A binder for this site must cover exposed aliphatic and aromatic side chains while accommodating the arginines and glutamates that lie among them, since burying nonpolar surface pays but burying an unpaired charge is costly. The target is a thioredoxin-like fold domain-containing protein from the TACK group, and the binder is a helical minibinder of 66 residues.

Target sequence: MDEETRRRLMELFKELKGPVRLYLFTTQGHCLYCNETETIVDEVSSLSELIEVVKCECEADSEEARRFGIERHPAIVVHGEKPYGIRYFGMPSGYEFGTLIEAILAVSTGESGLPQAVEERVRGVDKPAHIQVFVTPTCPYCPLMATAAHRFALVNQNITADVIEAVEFPELADRYRVMAVPKTIINDRVEFEGAIPEREFAELLIKAVGG

Starting binder sequence: RRMTFREIFRKFSRFGAILYYYLQGPDVFKSEEEMEEFIDALAYEFDMTDEEYEEVYDLFKEFFGV

Structure prediction before any mutation:
């Protein structure tokens, strides 16, 4: 991380309010970017005393990985004072570095940034919802959908939102026929490509759980 | 006067993509046209009003120097 980026992050992190816990899940097995992801997480956490990192290597800490439901590496789970279904699979680089920082700010402030009408719709989800947003680091519009999904998970404990680096998990991307990013899948029932308005995303979320 | 990032964040806190451009610095956009295309995408994603669009546009132009 260069000095200018570091300075800008330190300024941004003055907005943190509550504690943040980053759970980093890695493996000694096949993991293309576990080391690089660990470096990113360590650098980010070094910029604020409010950010704690808990490192879980799956071979040594397999019970913790199972408790969190982590089957792919690297994985980052972002908690604030309370747990959230805010998860990231792969190295958060390029445009997705912004996605990681936004998740940290969201759990620390407890503020979703969603319009009130959208937030109320999302709070109304009363059944388990699993959102998967496939991204790549070079996709400038992927963070729009990735961040929206994480904000839905901030608002409602029934929602788990996974942002997934498509290139790092080709079998998973192939299963969902990811041809372009961002691609969003909700409860294996609703899927769509591209960035859409948050209000439309919320309505598709509701549709996916209703039935 | 120049807005702080806190002021930008509160106004547009749902913009993960803004954080990338903010972190890269004032030269990240190669042209005003590139910046405008990005702001148009934000406006669509977040249902910006015309007033919000103009405010964001002026802010980006001031910060990114295009």
């Amino acid at each position: 991380m260069d000095e200018e980026t570091r300075r800008r992050l330190m300024e941004l992190f003055k907005e943190l309010k509550g504690p943040v816990r980053l759970y980093l899940f890695t493996t000694q097995g096949h993991c293309l970017y576990c080391n690089e992801t660990e470096t990113i997480v360590d650098e980010v956490s070094s910029l604020s005393e409010l950010i704690e990192v808990v490192k879980c290597e799956c071979e040594a800490d397999s019970e913790e990985a199972r408790r969190f439901g982590i089957e792919r590496h690297p994985a980052i789970v972002v908690h604030g004072e309370k747990p959230y279904g805010i998860r990231y699979f792969g190295m958060p680089s390029g445009y997705e570095f912004g996605t990681l920082i936004e998740a940290i700010l969201a759990v620390s402030t407890g503020e979703s940034g969603l319009p009130q009408a959208v937030e109320e719709r999302v709070r109304g989800v009363d059944k388990p919802a699993h959102i998967q947003v496939f991204v790549t680091p070079t996709c400038p519009y992927c963070p729009l959908m990735a961040t929206a999904a994480h904000r839905f998970a901030l608002v409602n404990q029934n929602i788990t939102a996974d942002v997934i680096e498509a290139v790092e998990f080709p079998e998973l991307a192939d299963r969902y026929r990811v041809m372009a990013v961002p691609k969003t899948i909700i409860n294996d029932r609703v899927e769509f490509e591209g960035a859409i308005p948050e209000r439309e995303f919320a309505e598709l979320l509701i549709k996916a759980v209703g039935g | 006067r120049r807005m702080t990032f806190r002021e930008i964040f509160r106004k547009f806190s749902r913009f993960g993509a803004i954080l990338y451009y903010y972190l890269q610095g004032p030269d990240v956009f190669k042209s005003e046209e590139e910046m405008e295309e990005f702001i148009d995408a934000l406006a669509y994603e977040f249902d910006m009003t015309d007033e919000e669009y103009e405010e964001v546009y002026d802010l980006f132009k001031e910060f990114f120097g295009v």

All structures and outcomes here come from computation, with nothing measured at the bench. Each round mutates the baseline, meaning the best binder so far, and is judged against it.

Round 1 tests p.Tyr21Ile, and the predicted effect is negative. Binder Tyr21, in helix 2, rests against target Tyr95, whereas the isoleucine variant cannot be placed reliably on the target. A branched aliphatic side chain may be a poor substitute for a flat ring beside this aromatic partner. The starting design remains the baseline.

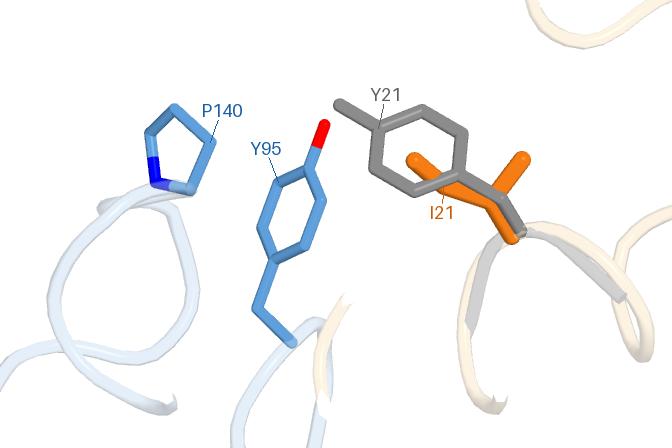
The p.Tyr21Ile site with target Tyr95 and Pro140, showing the old side chain in gray, the new one in orange and target residues in blue. The close-ups each come from a single predicted structure, whose polar contacts are dashed; the text counts only contacts that most of the models share.

In round 2, p.Phe9Asp is computed to be unfavorable. Phe9, in binder helix 1, lies against target Leu105; with aspartate, no dependable complex emerges. The likely cost is trading a nonpolar contact for a carboxylate that prefers water, and the mutation is dropped.

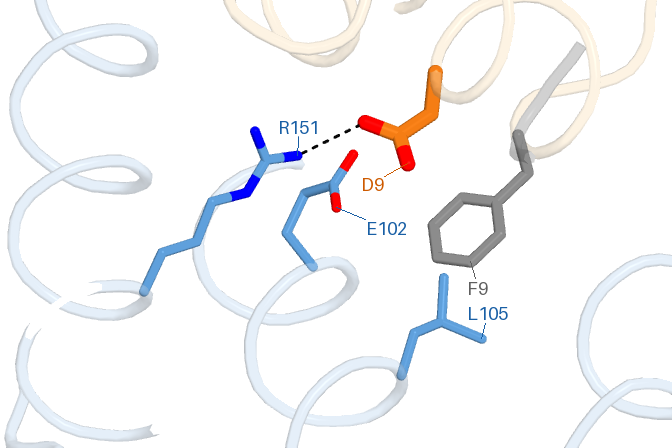
The p.Phe9Asp site with target Glu102, Leu105 and Arg151.

Round 3 combines p.Leu19His + p.Tyr20Val + p.Leu23His, with a negative predicted effect. Along binder helix 2, Leu19 meets target Leu12, Ile101 and Glu102, Tyr20 meets target Gly94 and Tyr95, and Leu23 meets target Arg8, Leu9 and Phe97. The variant's placement is uncertain. Polar histidines plausibly suit this largely hydrophobic surface less well than leucines, but no single mutation can be blamed. None is kept.

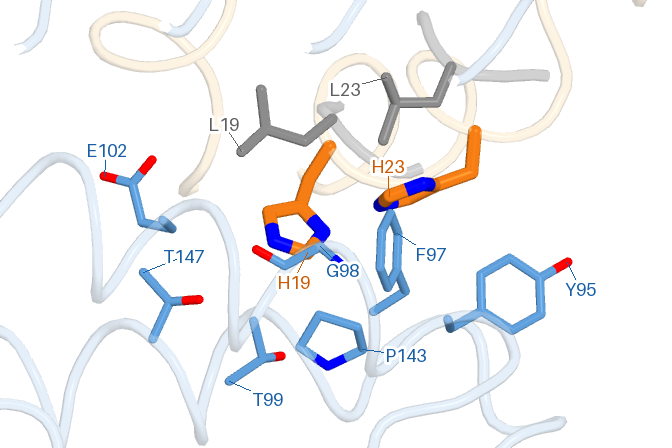
The p.Leu19His and p.Leu23His sites with target Tyr95, Phe97, Gly98 and Glu102.

The round 4 set, p.Phe5His + p.Phe9Leu + p.Leu42Phe, is computed to be unfavorable and is discarded. Binder Phe5 and Phe9 cover target Leu12 and Leu105, respectively, while Leu42 in binder helix 3 only grazes target Leu144. Helix 1 may lose nonpolar coverage, though the variant lacks a trustworthy structure and the individual effects cannot be separated.

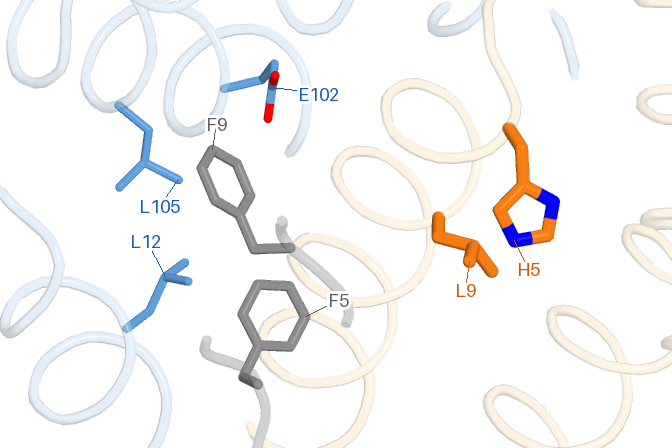
The p.Phe9Leu and p.Phe5His sites, overlaid on the earlier design's pose, with target Leu12, Glu102 and Leu105.

For p.Asp47Trp, in round 5, the predicted effect is negative. Asp47 sits in a binder loop and forms a salt bridge with target Arg199. The new contacts are unresolved, but a bulky, neutral indole cannot supply that charge pairing, which probably accounts for the result. Aspartate stays.

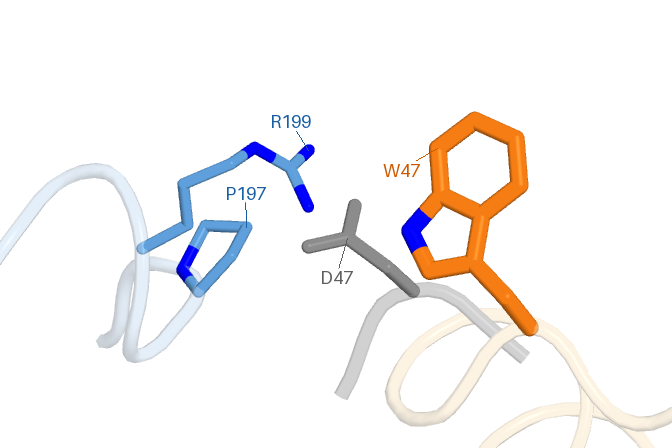
The p.Asp47Trp site with target Pro197 and Arg199.

Round 6 introduces p.Arg14Tyr, which is computed to be unfavorable and is not retained. Binder loop residue Arg14 touches target Gly113 and Pro115, and its backbone hydrogen-bonds to target Arg151. Tyrosine could in principle keep a backbone bond, and the variant has no reliable placement, so the contacts leave the loss unexplained.

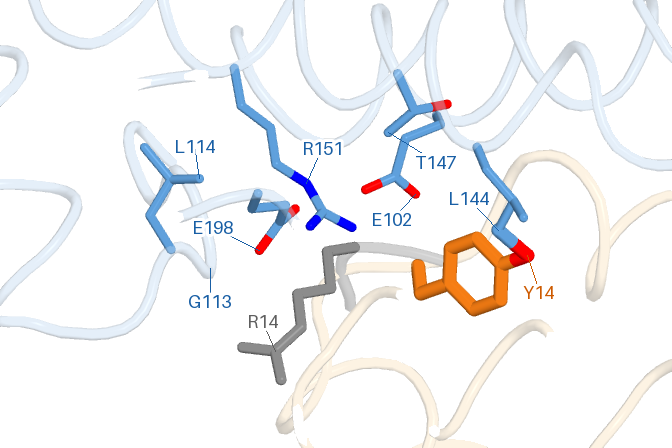
The p.Arg14Tyr site with target Gly113, Leu114, Arg151 and Glu198.

In round 7, p.Phe5Ala has a negative predicted effect. The ring of Phe5, in binder helix 1, leans on target Leu12, and a methyl group is presumably too short to do the same. The variant settles into no convincing complex, leaving the baseline unchanged.

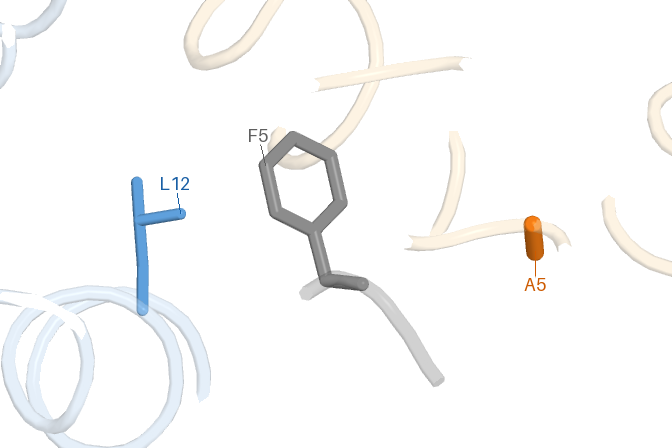
The p.Phe5Ala site, overlaid on the earlier design's pose, with target Leu12.

Round 8 tests p.Phe9Tyr, and the predicted effect is strongly positive. Binder Tyr9 keeps the contact with target Leu105 and adds target Leu12 and Glu15. A ring with a polar tip seems suited to this boundary between leucines and a charged residue, although no hydrogen bond is evident. Elsewhere, binder Arg6 gains contact with target Glu11 and Lys14, and target Arg8 now packs against binder Phe5 instead of binder Tyr22 and Leu23. This variant becomes the baseline.

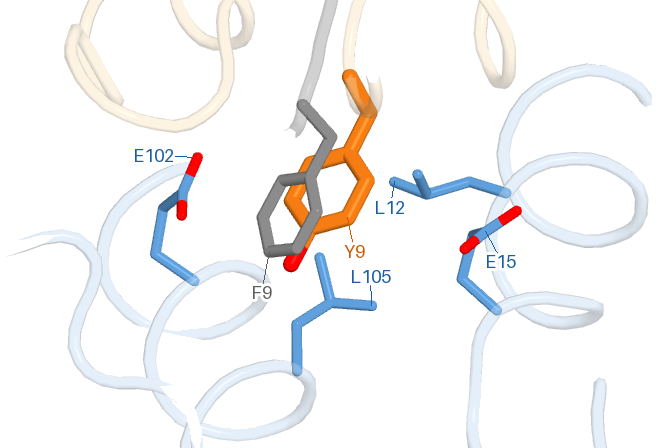
The p.Phe9Tyr site with target Leu12, Glu15, Glu102 and Leu105.

At the same position, p.Tyr9Leu in round 9 is computed to be strongly unfavorable. Tyrosine spans target Leu12, Glu15 and Leu105, while the leucine variant cannot be positioned with confidence. Hydrophobicity alone appears insufficient here, with the ring's reach and its hydroxyl both likely to matter. Binder Tyr9 is retained.

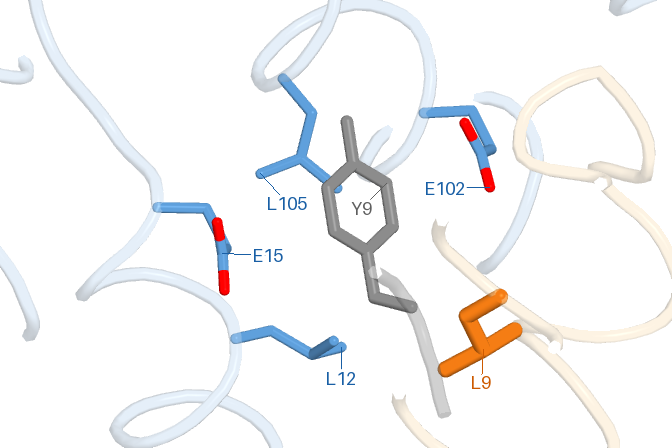
The p.Tyr9Leu site with target Leu12, Glu15, Glu102 and Leu105.

Round 10 makes p.Gln24Asn, with a large negative predicted effect. Gln24, in binder helix 2, hydrogen-bonds to the backbone of target Gly94 and lies against target Tyr95. Asparagine offers the same amide on a chain one methylene shorter and may fail to reach, though no dependable structure is available to confirm this. Glutamine stays.

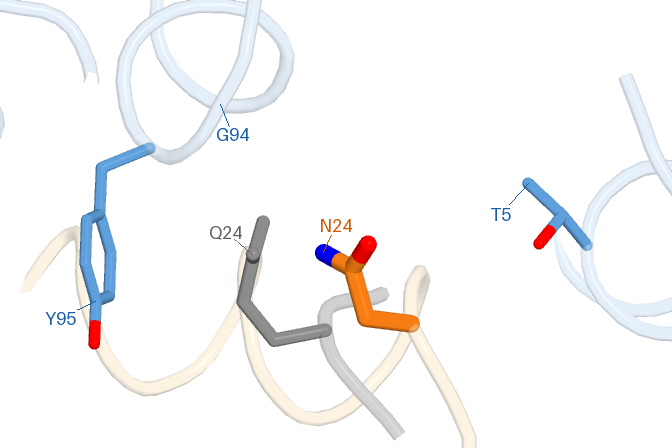
The p.Gln24Asn site with target Thr5, Gly94 and Tyr95.

In round 11, p.Gln24Asn + p.Leu42Phe + p.Tyr44Arg is computed to be strongly unfavorable and is set aside. Besides shortening the amide that bonds to target Gly94, it alters binder Leu42, which skims target Leu144, and binder Tyr44, which covers target Pro197. The resulting arrangement is uncertain. Round 10 suggests that the asparagine could suffice for the loss, so little can be concluded about its companions.

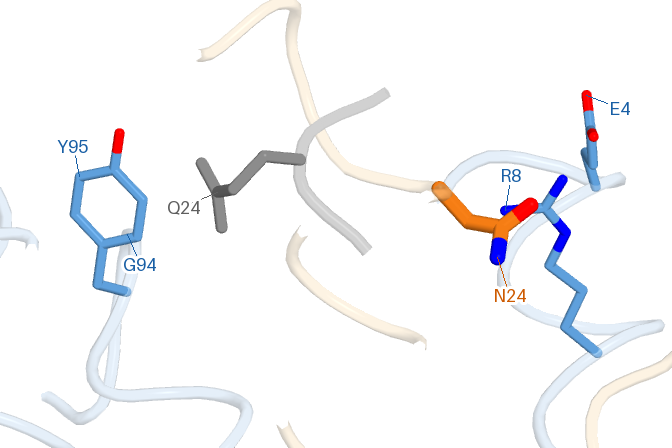
The p.Gln24Asn site, overlaid on the earlier design's pose, with target Glu4, Arg8, Gly94 and Tyr95.

Round 12 introduces p.Tyr20Ser, which is computed to be strongly favorable. In the current baseline, Tyr20 of binder helix 2 contacts target Gly98 and Pro143 and hydrogen-bonds to the latter's backbone. Serine still touches that proline but bonds to the backbone of target Tyr95. Binder Ala17 gains contact with target Pro143, and binder Leu23 with target Ile101, while binder Glu45 loses its bond to the backbone of target Ile196. The smaller side chain may let helix 2 seat more snugly. The mutation joins the baseline.

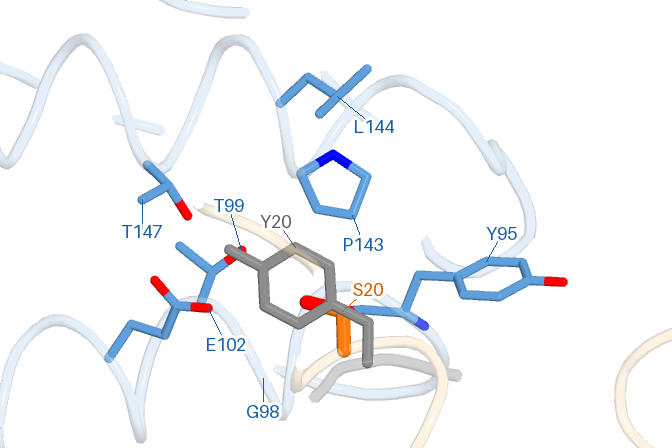
The p.Tyr20Ser site with target Tyr95, Gly98, Thr99 and Pro143.

For p.Phe38Tyr + p.Glu45Val + p.Phe46Tyr, in round 13, the predicted effect is positive. All lie in binder helix 3. Position 38 keeps target Tyr141 and adds target Pro140, while position 46 stays against target Leu144 and Glu198. Binder Glu45 touches target Leu144 and Pro197, with its charge close to that of target Glu198. Valine instead meets target Leu144, Met145 and Ala195, preserving the backbone-to-backbone hydrogen bond with target Glu198. Less repulsion and better nonpolar packing are plausible reasons, but no mutation is tested alone. All three are carried forward.

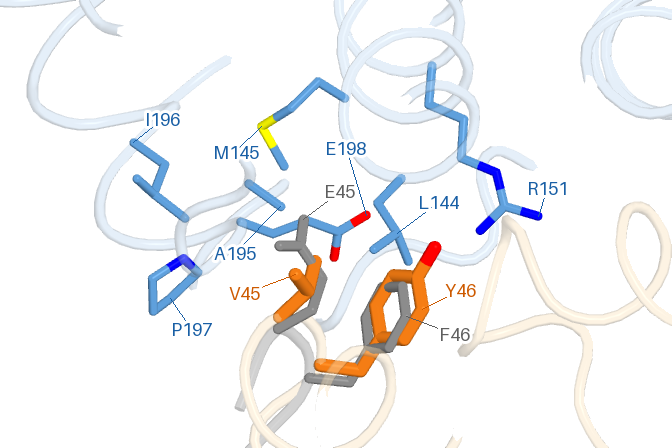
The p.Glu45Val and p.Phe46Tyr sites with target Leu144, Met145, Ala195 and Glu198.

Round 14 tests p.Tyr44Asn, and the predicted effect is about neutral. Tyr44, in binder helix 3, rests on target Pro197, whereas asparagine only brushes target Ala195 and Pro197. The ring contact therefore seems to contribute little in this context. The baseline keeps tyrosine.

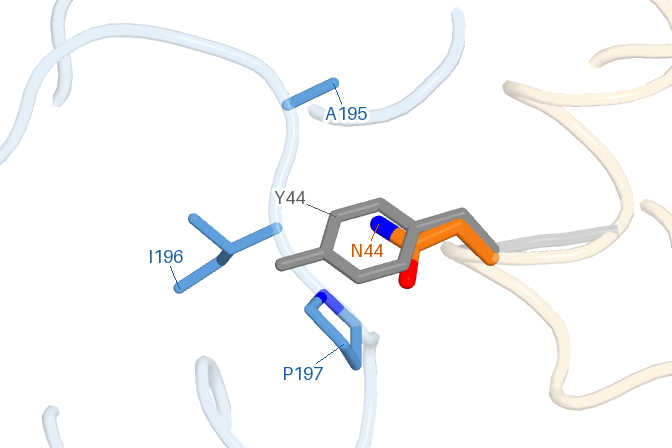
The p.Tyr44Asn site with target Ala195, Ile196 and Pro197.

In round 15, p.Ala17Gln + p.Val28Ala + p.Glu37Asp is computed to be unfavorable. Gln17, in binder helix 2, retains alanine's contacts with target Pro143 and Leu144 and adds a hydrogen bond to target Thr147. Binder loop position 28 loses its faint contact with target Tyr95, and position 37 in helix 3 remains marginal against target Tyr141. Binder Tyr21 gains a hydrogen bond to target Tyr95, but packing is lost between binder Ser20 and target Pro143, and between binder Arg6 and target Leu12. Glutamine may crowd helix 2 despite the added bonds, although the cause is not isolated. The set is not adopted.

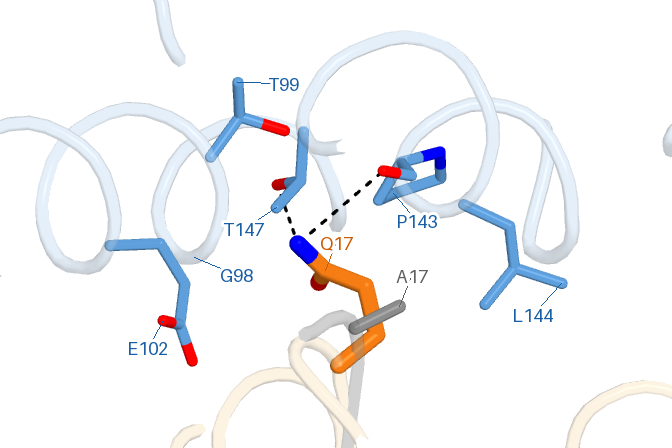
The p.Ala17Gln site with target Pro143, Leu144 and Thr147.

The best design overall is that of round 13, carrying p.Phe9Tyr + p.Tyr20Ser + p.Phe38Tyr + p.Glu45Val + p.Phe46Tyr. It is computed to be far more favorable than the start, and its interface is modelled with confidence.

Final binder sequence: RRMTFREIYRKFSRFGAILSYYLQGPDVFKSEEEMEEYIDALAYVYDMTDEEYEEVYDLFKEFFGV

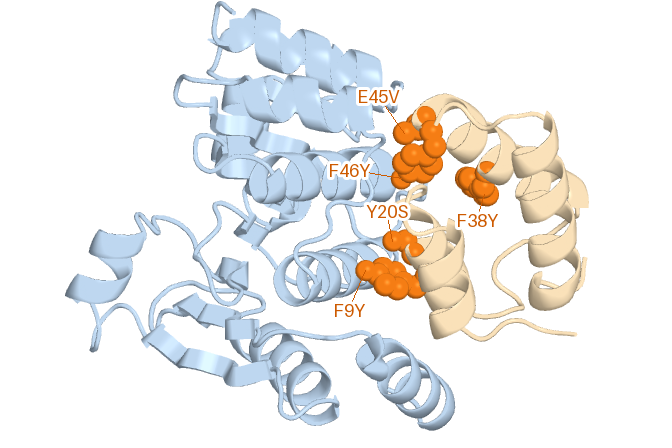
The whole final complex, with the target in pale blue, the binder in pale orange and side chains that differ from the start as orange spheres.

On binder helix 1, the predictions favor aromatic side chains: phenylalanine at position 5 over target Leu12, and especially tyrosine at 9 across target Leu12, Glu15 and Leu105. On helix 2, they favor a small serine at 20, tyrosine at 21 beside target Tyr95, and the full length of glutamine at 24 to reach the target backbone. Alanine at 17 and leucines at 19 and 23 are supported only by combined mutations. On helix 3, Tyr38, Val45 and Tyr46 are favored as a group, while position 44 tolerates asparagine. Complementary charges complete the modelled interface, with binder Asp47 paired to target Arg199 and the untested binder Arg6 and Arg10 paired to target Glu15.

The predictions disfavor alanine at binder position 5, aspartate or leucine at 9, tyrosine at 14 or 20, isoleucine at 21, a shorter amide at 24, and tryptophan in place of the acid at 47.